Client: The target is a DUF985 domain-containing protein from Bdelloidea, possibly just one domain of it: MLTDLFPNKPQLAYNYLHSLDYTDDLHILVEGDSVDYYLFYDDGHVEHKILGHDYTAGEVPVITSPGTIASKALKLRHGKHGFAFIISVLTPEWSCDRCNIGAGQSFLDKYVGKEEWCTEEFLKELIGPNWKDNQIIHNQHAQ

The starting minibinder is: MDPFELAKEIMKRTFGGDVDSIFEDFDEFKLSSKSSDGNYIQIAFQLKSGDKIIQASIYIRKK

Predicted complex (target, then binder):
């Protein structure tokens, strides 16, 4: 490896659950297989979107995640390409110290059951190897 | 094919040139890391211009 942009943080390389403080993130699919996006907002709502070019199937070519208030995880779908080429536009510029990786029990308590796909098992799958006991990913709110 | 070489080939196809040459023309460039876990590999390249970062990520499914 010539440069390790994410030392000791392989979760971004595998698109496990993470969020960015202050930095908005816009993802554009250039070429490849569709990608499932799972977004979790600090107000408690969740979204499932598909980054892709099959617009008649409800896929969208661009997905945004606002900084601070949203966490996301991505899963590459099986398809004929075997890859997905995504351009990310980050503003303001991203830095390691503003990236929040992983989640713990409070994340599960908050989001389990919000939608049919928000099962404990699946949310743990999205967190992957980045389980963090007693950690809260997003800012606490009075709810 | 080696995932890093595959990523370079995809970038070359997309941008129409040698990847190394393309990245030399930006104000700030980081050739980022290759990481592997689970079902796929991410190859990421970063370019900075002013207060913006553009990241090109290629996620390659391991089979």
């Amino acid at each position: 490896m010539l440069t390790d942009l994410f030392p000791n943080k392989p979760q971004l390389a595998y698109n496990y659950l993470h969020s960015l403080d202050y930095t908005d993130d816009l993802h554009i699919l250039v070429e490849g297989d569709s990608v499932d996006y799972y977004l979790f907002y600090d107000d408690g709502h969740v979204e499932h979107k598909i980054l892709g070019h099959d617009y008649t199937a409800g896929e969208v070519p661009v997905i945004t995640s606002p900084g601070t208030i949203a966490s996301k995880a991505l899963k590459l779908r099986h398809g004929k390409h075997g890859f997905a080429f995504i351009i990310s536009v980050l503003t303001p510029e991203w830095s390691c110290d503003r990236c929040n990786i992983g989640a713990g029990q409070s994340f599960l308590d908050k989001y389990v059951g919000k939608e049919e796909w928000c099962t404990e098992e699946f949310l743990k799958e999205l967190i992957g190897p980045n389980w963090k006991d007693n950690q809260i990913i997003h800012n606490q709110h009075a709810q | 094919m080696d995932p890093f070489e595959l990523a370079k080939e995809i970038m070359k196809r997309t941008f129409g040139g040698d990847v190394d040459s393309i990245f030399e023309d930006f104000d700030e460039f980081k050739l980022s890391s290759k990481s592997s876990d689970g079902n796929y590999i991410q190859i990421a390249f970063q370019l900075k211009s002013g207060d913006k970062i553009i990241q090109a990520s290629i996620y390659i499914r391991k089979k």

Consultant: All structures and binding effects here are computed predictions, not measurements.

Client: The first binder mutant is I10→M/S33→A/Y40→K/S57→T. I10, in the helix, rests against target F83 and F85, and S33 grazes target L5 and F6. Y40 contacts target L74 and L76, while S57 pairs backbones with target I86. What happens?

Consultant: Predicted binding is weaker, so the start remains the working design. No reliable binding pose emerges. Putting a charge where Y40's ring meets a leucine could be costly, but the four swaps cannot be separated.

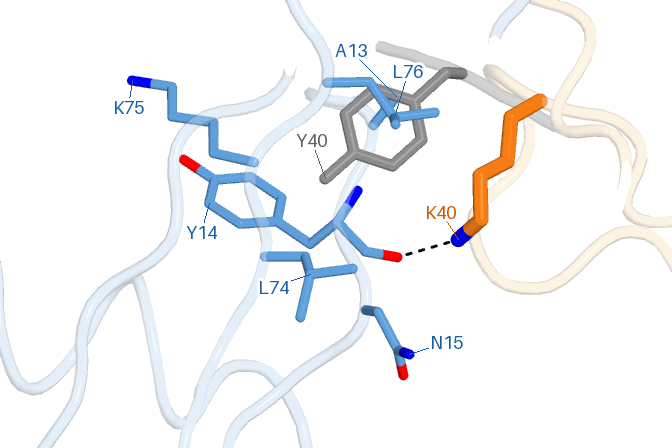
Y40→K near target Y14, L74 and L76, with the old side chain gray, the new one orange and target residues blue. Dashes in these pictures mark polar contacts in a single prediction; the text follows the consensus of the predictions, so the two can differ.

Client: What about D25→S/K52→I? D25 is in a loop and K52 in strand 3, neither in steady contact with the target.

Consultant: Predicted affinity rises, and both swaps enter the working design. I52 brushes target V89, L90 and T91. Isoleucine favors strands and may steady this one, though D25→S could also contribute.

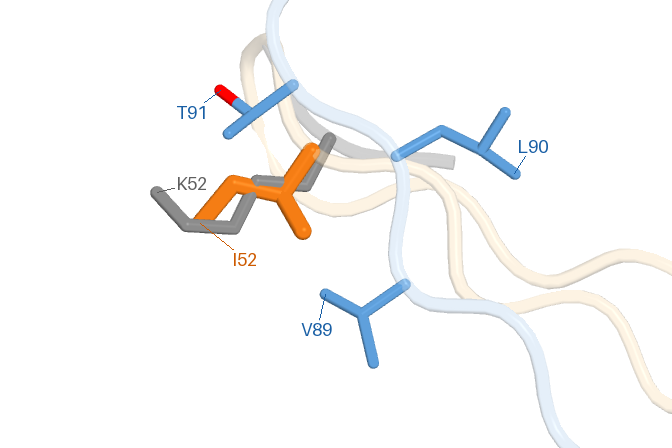
K52→I beside target V89, L90 and T91.

Client: Next is K48→M/R61→K. K48, in strand 2, forms a salt bridge with target E93. R61, in strand 3, hydrogen-bonds to target H78 and the backbones of target L76 and G82.

Consultant: This is predicted to be deleterious and is dropped. M48 still touches E93, without the salt bridge. K61 keeps the G82 backbone bond and leans on L76, but loses the other hydrogen bonds. Lysine probably cannot replace arginine's branched array of donors, although either swap could be responsible.

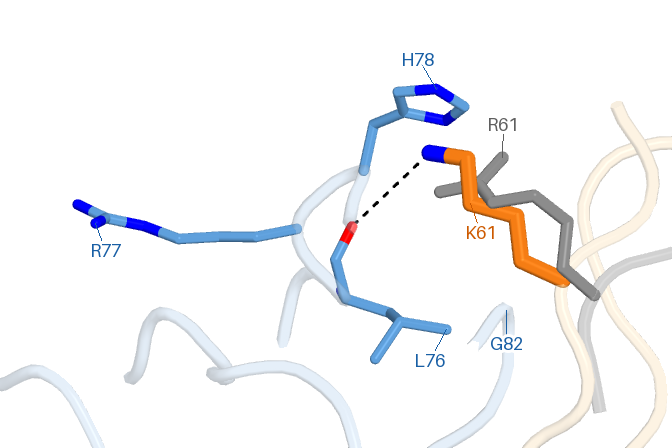
R61→K among target L76, R77, H78 and G82.

Client: And E28→L/K30→Y/S57→V? Loop residue E28 grazes target L5, K30 in strand 1 has no steady partner, and S57 in strand 3 pairs with target I86.

Consultant: It is predicted to be neutral, so the working design stays. L28 makes no lasting contact, Y30 skims target D4, and binder Q55 settles against target L90. V57 keeps the I86 pairing, as suits a bond made by the backbone.

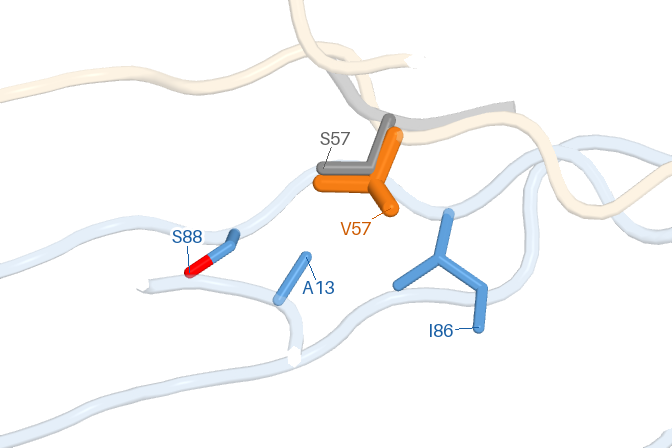
S57→V near target A13, I86 and S88.

Client: How does E9→K/Q42→L/A56→L/I58→V fare? Helix residue E9 has no steady contact, and Q42 in strand 2 grazes target L12 and Y14. In strand 3, A56 meets target F85, and I58 meets target F83 and F85.

Consultant: The modelled interaction gets stronger, and all four carry forward. L42 packs against target Y14, L56 reaches target I87, and V58 retains both phenylalanines, while K9 stays free. Added hydrophobic packing is the likely gain, though no swap is isolated.

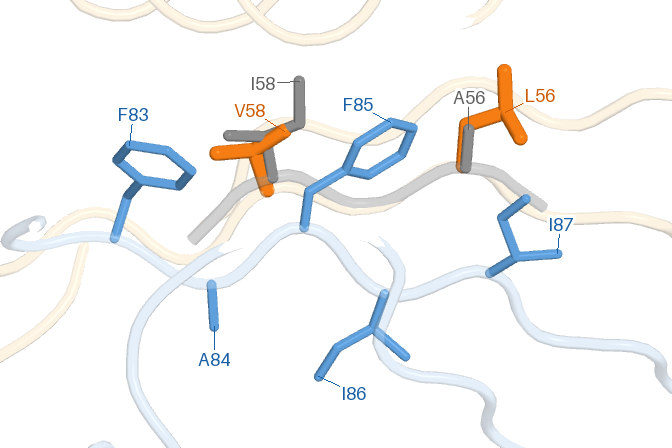
I58→V and A56→L against target F83, F85 and I87.

Client: What of I10→Y/G38→W? I10 lies on target F83 and F85, and loop residue G38 just reaches target Y16.

Consultant: Predicted affinity falls, and neither is kept. Y10 holds both phenylalanines, W38 spreads over target N15, Y16, K75, E125 and L126, and binder R61 gains a hydrogen bond to target R77's backbone. These contacts don't explain the decline; crowding or strain from replacing a loop glycine might.

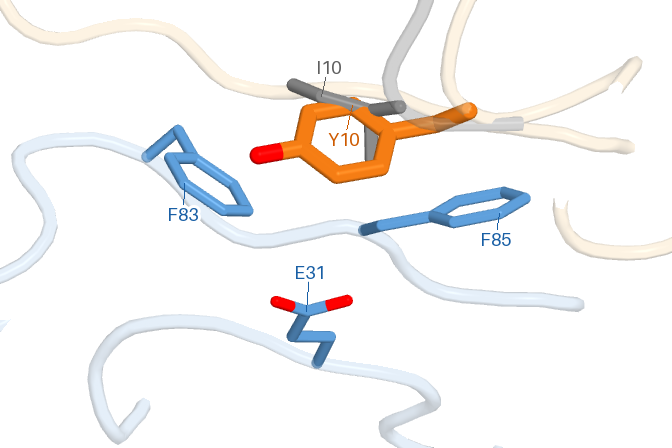
I10→Y beside target E31, F83 and F85.

Client: Consider K30→Y/S57→I. K30 has no steady partner, and S57 has its backbone bond to target I86.

Consultant: Predicted binding is weaker, so the working design stands. Y30 makes no steady contact, while I57 keeps the bond and packs against I86. Binder Q55 gains target L90, but binder Y40 and V58 lose target N15 and F83, respectively. Since K30→Y also appears in the neutral mutant with V57, the bulkier isoleucine may be nudging the interface out of place.

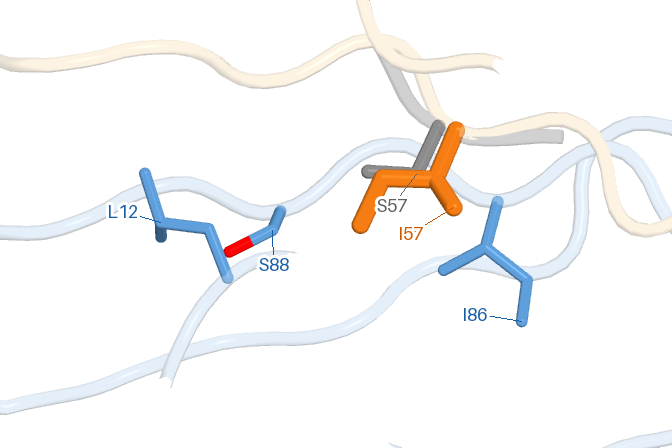
S57→I near target L12, I86 and S88.

Client: Then T14→A/S35→Y/Q55→F? Helix residue T14 touches target F85, and S35 in strand 1 touches target P10 and Q11. Q55, in strand 3, hydrogen-bonds to target Y14 and pairs backbones with target S88.

Consultant: This is predicted to be beneficial and becomes the working design. A14 keeps F85 and Y35 keeps P10. F55 preserves the backbone pairing and trades Y14 for packing against target S88, L90 and W94. That largely nonpolar patch plausibly suits a ring, offsetting binder Y40's loss of target N15 and binder I53's loss of target L90. The credit belongs to the trio.

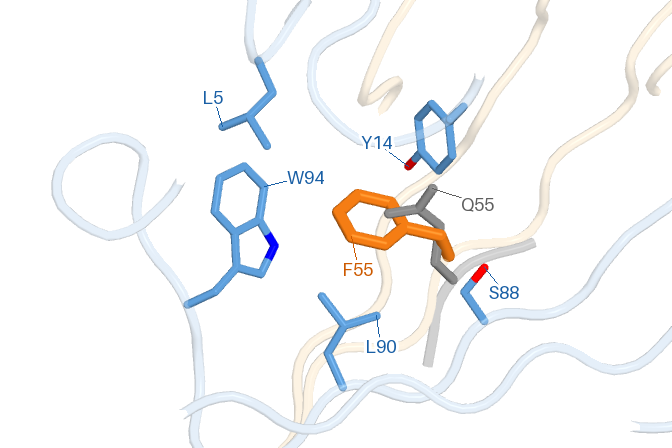
Q55→F among target Y14, S88, L90 and W94.

Client: What does F15→L/L31→F/Y35→F do? Helix residue F15 sits on target F85, while L31 and Y35 in strand 1 meet target L2 and P10, respectively.

Consultant: Predicted affinity is about level, and nothing is adopted. L15 still covers F85, F31 moves to target L5, and F35 to target N15 and Y16. These conservative swaps seem to exchange comparable contacts.

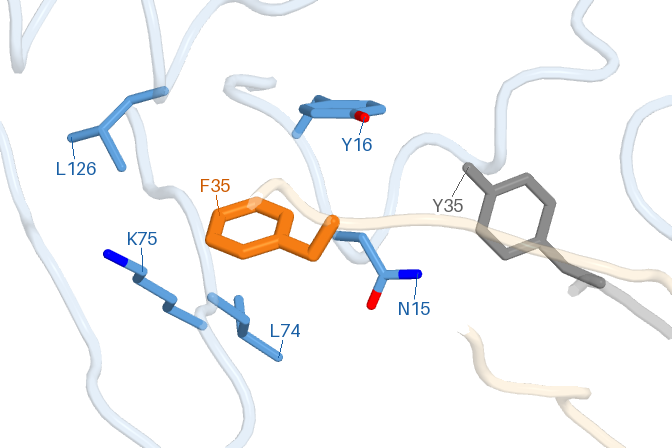
Y35→F near target N15 and Y16, with the old binder laid onto the new pose.

Client: And M11→E/F29→I? M11, in the helix, lies against target F85, and loop residue F29 against target L2.

Consultant: The modelled interaction gets weaker, so both are discarded. E11 only skims target M1 and L2, and I29 has no steady contact. The helix's contacts rearrange: binder P3 and L6 reach the target's phenylalanine patch, but binder I10 loses F83, A14 loses F85, and R13 loses its salt bridge to target E31. A carboxylate probably suits that aromatic surface poorly, though F29→I may contribute.

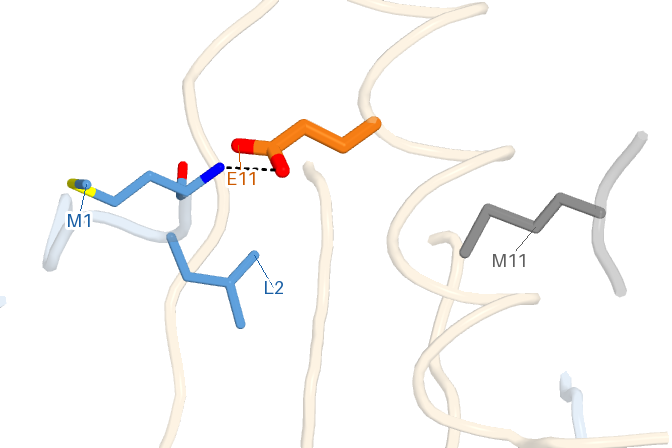
M11→E near target M1 and L2, with the old binder overlaid on the new pose.

Client: How about Y40→R/V58→A? Y40, in strand 2, rests on target L76 and hydrogen-bonds to its backbone. V58 touches target F85.

Consultant: Predicted binding is far weaker, and the pair is rejected. There is no trustworthy pose to inspect. Replacing a ring with a charge while shrinking a hydrophobic side chain may undermine two anchors at once.

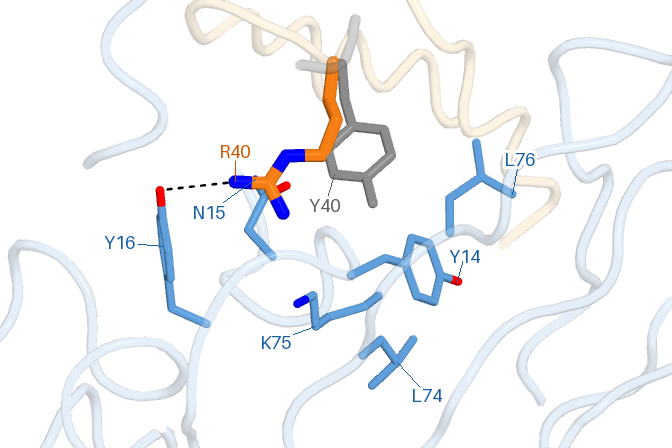
Y40→R beside target N15, K75 and L76.

Client: Next comes Y35→P/Y59→K. Y35 touches target P10. Y59, in strand 3, lies on target I86 and pairs backbones with target A84.

Consultant: Predicted affinity falls sharply, leaving the working design in place. The binder slips along the target strand: K59 now pairs with target G82, and binder I53, D51 and G50 with target S88, L90 and W94, respectively. Binder K48 also loses its salt bridge. Y59 may help set the strand's alignment, but proline could also distort the binder's sheet.

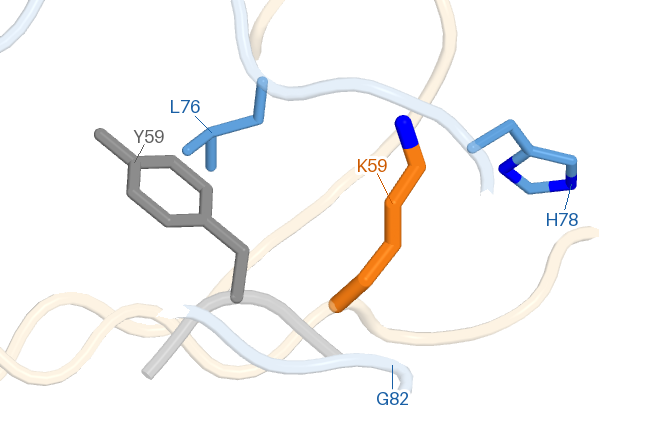
Y59→K near target L76, H78 and G82, with the old binder laid onto the new pose.

Client: What about Y35→F/F55→M? Y35 meets target P10, and F55 meets target S88, L90 and W94.

Consultant: The mutant is predicted to be neutral and is not retained. F35 has no steady contact. M55 keeps the S88 pairing and touches target L5 and S88, while binder I53 regains target L90. A flexible hydrophobic side chain apparently can stand in for the ring at 55.

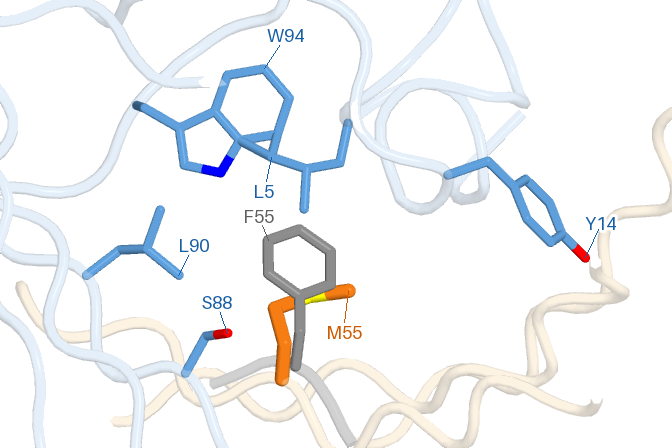
F55→M among target L5, S88, L90 and W94.

Client: And L31→K/Y35→P, where the old residues touch target L2 and P10?

Consultant: That is predicted to be deleterious, so it is set aside. Neither new residue holds a target contact. Because the neutral F35 mutants also give up P10, the cause may lie in the binder's fold: proline lacks a backbone hydrogen-bond donor, and lysine puts charge at a hydrophobic strand position.

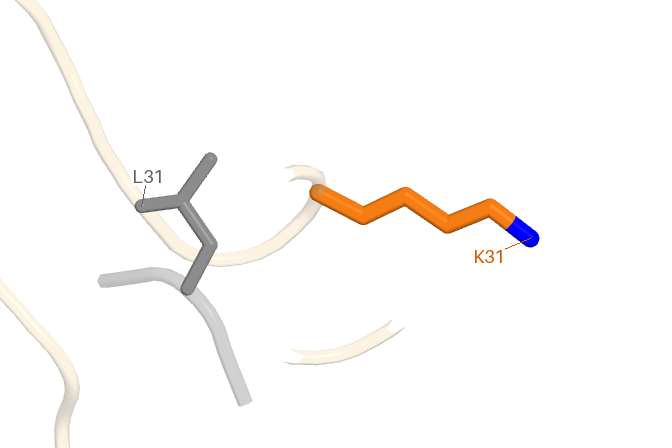
L31→K, with the old binder overlaid on the new pose and no target residue near enough to draw.

Client: How does L31→Q/V58→Y compare? L31 contacts target L2, and V58 contacts target F85.

Consultant: The modelled interaction gets much weaker, and neither swap stays. Q31 merely grazes target T3, while Y58 still meets F85. Binder Q46 gains target L5, and binder Y35 loses target P10. Tyrosine may be too large for a site that accepts valine and isoleucine, or glutamine too polar for position 31.

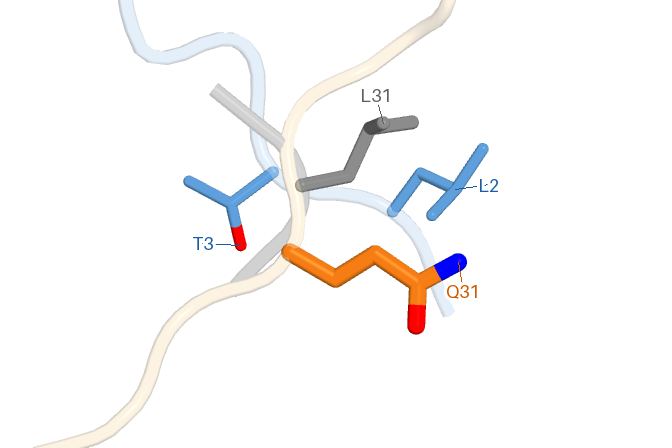
L31→Q beside target L2 and T3.

Client: What happens with Y59→M/I60→M in strand 3? Y59 pairs with target A84 and rests on target I86, while I60 brushes target G82 and F83.

Consultant: Predicted binding is far weaker, so the working design is unchanged. The binder cannot be placed with confidence. Both old residues favor strands, so two methionines may loosen this edge. Both mutants lacking Y59 fare very poorly, though neither isolates it.

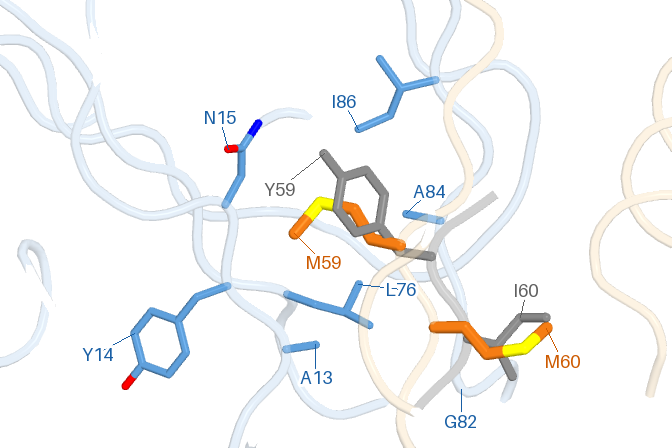
Y59→M and I60→M near target G82, A84 and I86.

Client: And F4→E/K48→R? Helix residue F4 touches target L2, and K48 forms its salt bridge with target E93.

Consultant: Predicted affinity rises, and both swaps are kept. Neither new residue contacts the target steadily, and binder L31 loses L2 as well. The contacts don't explain the gain, but they suggest that the L2 packing and this salt bridge are dispensable.

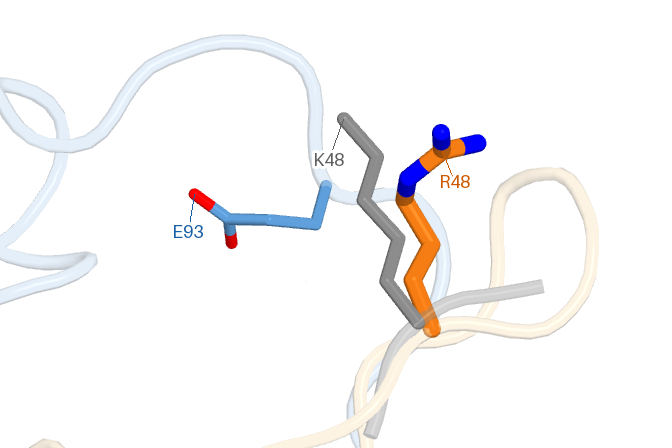
K48→R near target E93.

Client: Which design is best overall?

Consultant: This working design, whose predicted binding is far stronger than the start's, with a confidently modelled interface. It carries F4→E/E9→K/T14→A/D25→S/S35→Y/Q42→L/K48→R/K52→I/Q55→F/A56→L/I58→V.

Its sequence is: MDPEELAKKIMKRAFGGDVDSIFESFDEFKLSSKYSDGNYILIAFQLRSGDIIIFLSVYIRKK

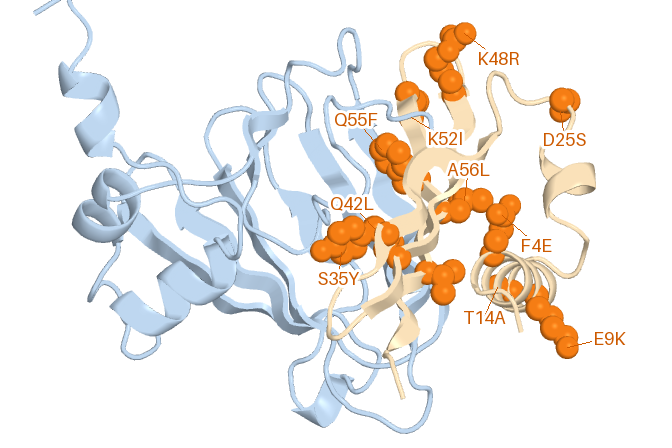
The final complex, with the target pale blue, the binder pale orange and side chains that differ from the start as orange spheres.

Client: So what does this target want from a binder?

Consultant: The predictions favor a strand that extends the target's sheet. Binder D51, I53, F55, S57, Y59 and R61 pair backbones with target E93, L90, S88, I86, A84 and G82, respectively. Along that strand they favor phenylalanine or methionine at 55, leucine at 56, serine or valine at 57, a medium branched side chain at 58, tyrosine at 59 and arginine at 61.

They also favor nonpolar cover for target F83 and F85, supplied by binder I10, M11, A14, F15, L56 and V58. Around it, binder R13 forms a salt bridge with target E31, and binder Y40 holds target L76. In strand 1, a hydrophobic residue suits position 31 and an aromatic one suits 35.

The predictions argue against charge at binder positions 11, 40 and 59, polar residues at 31, proline at 35, isoleucine at 57, and very small or bulky residues at 58. Since every mutant combines swaps, these preferences are inferences. Preserving the strand pairing and its hydrophobic cover appears to matter more than adding contacts at the rim.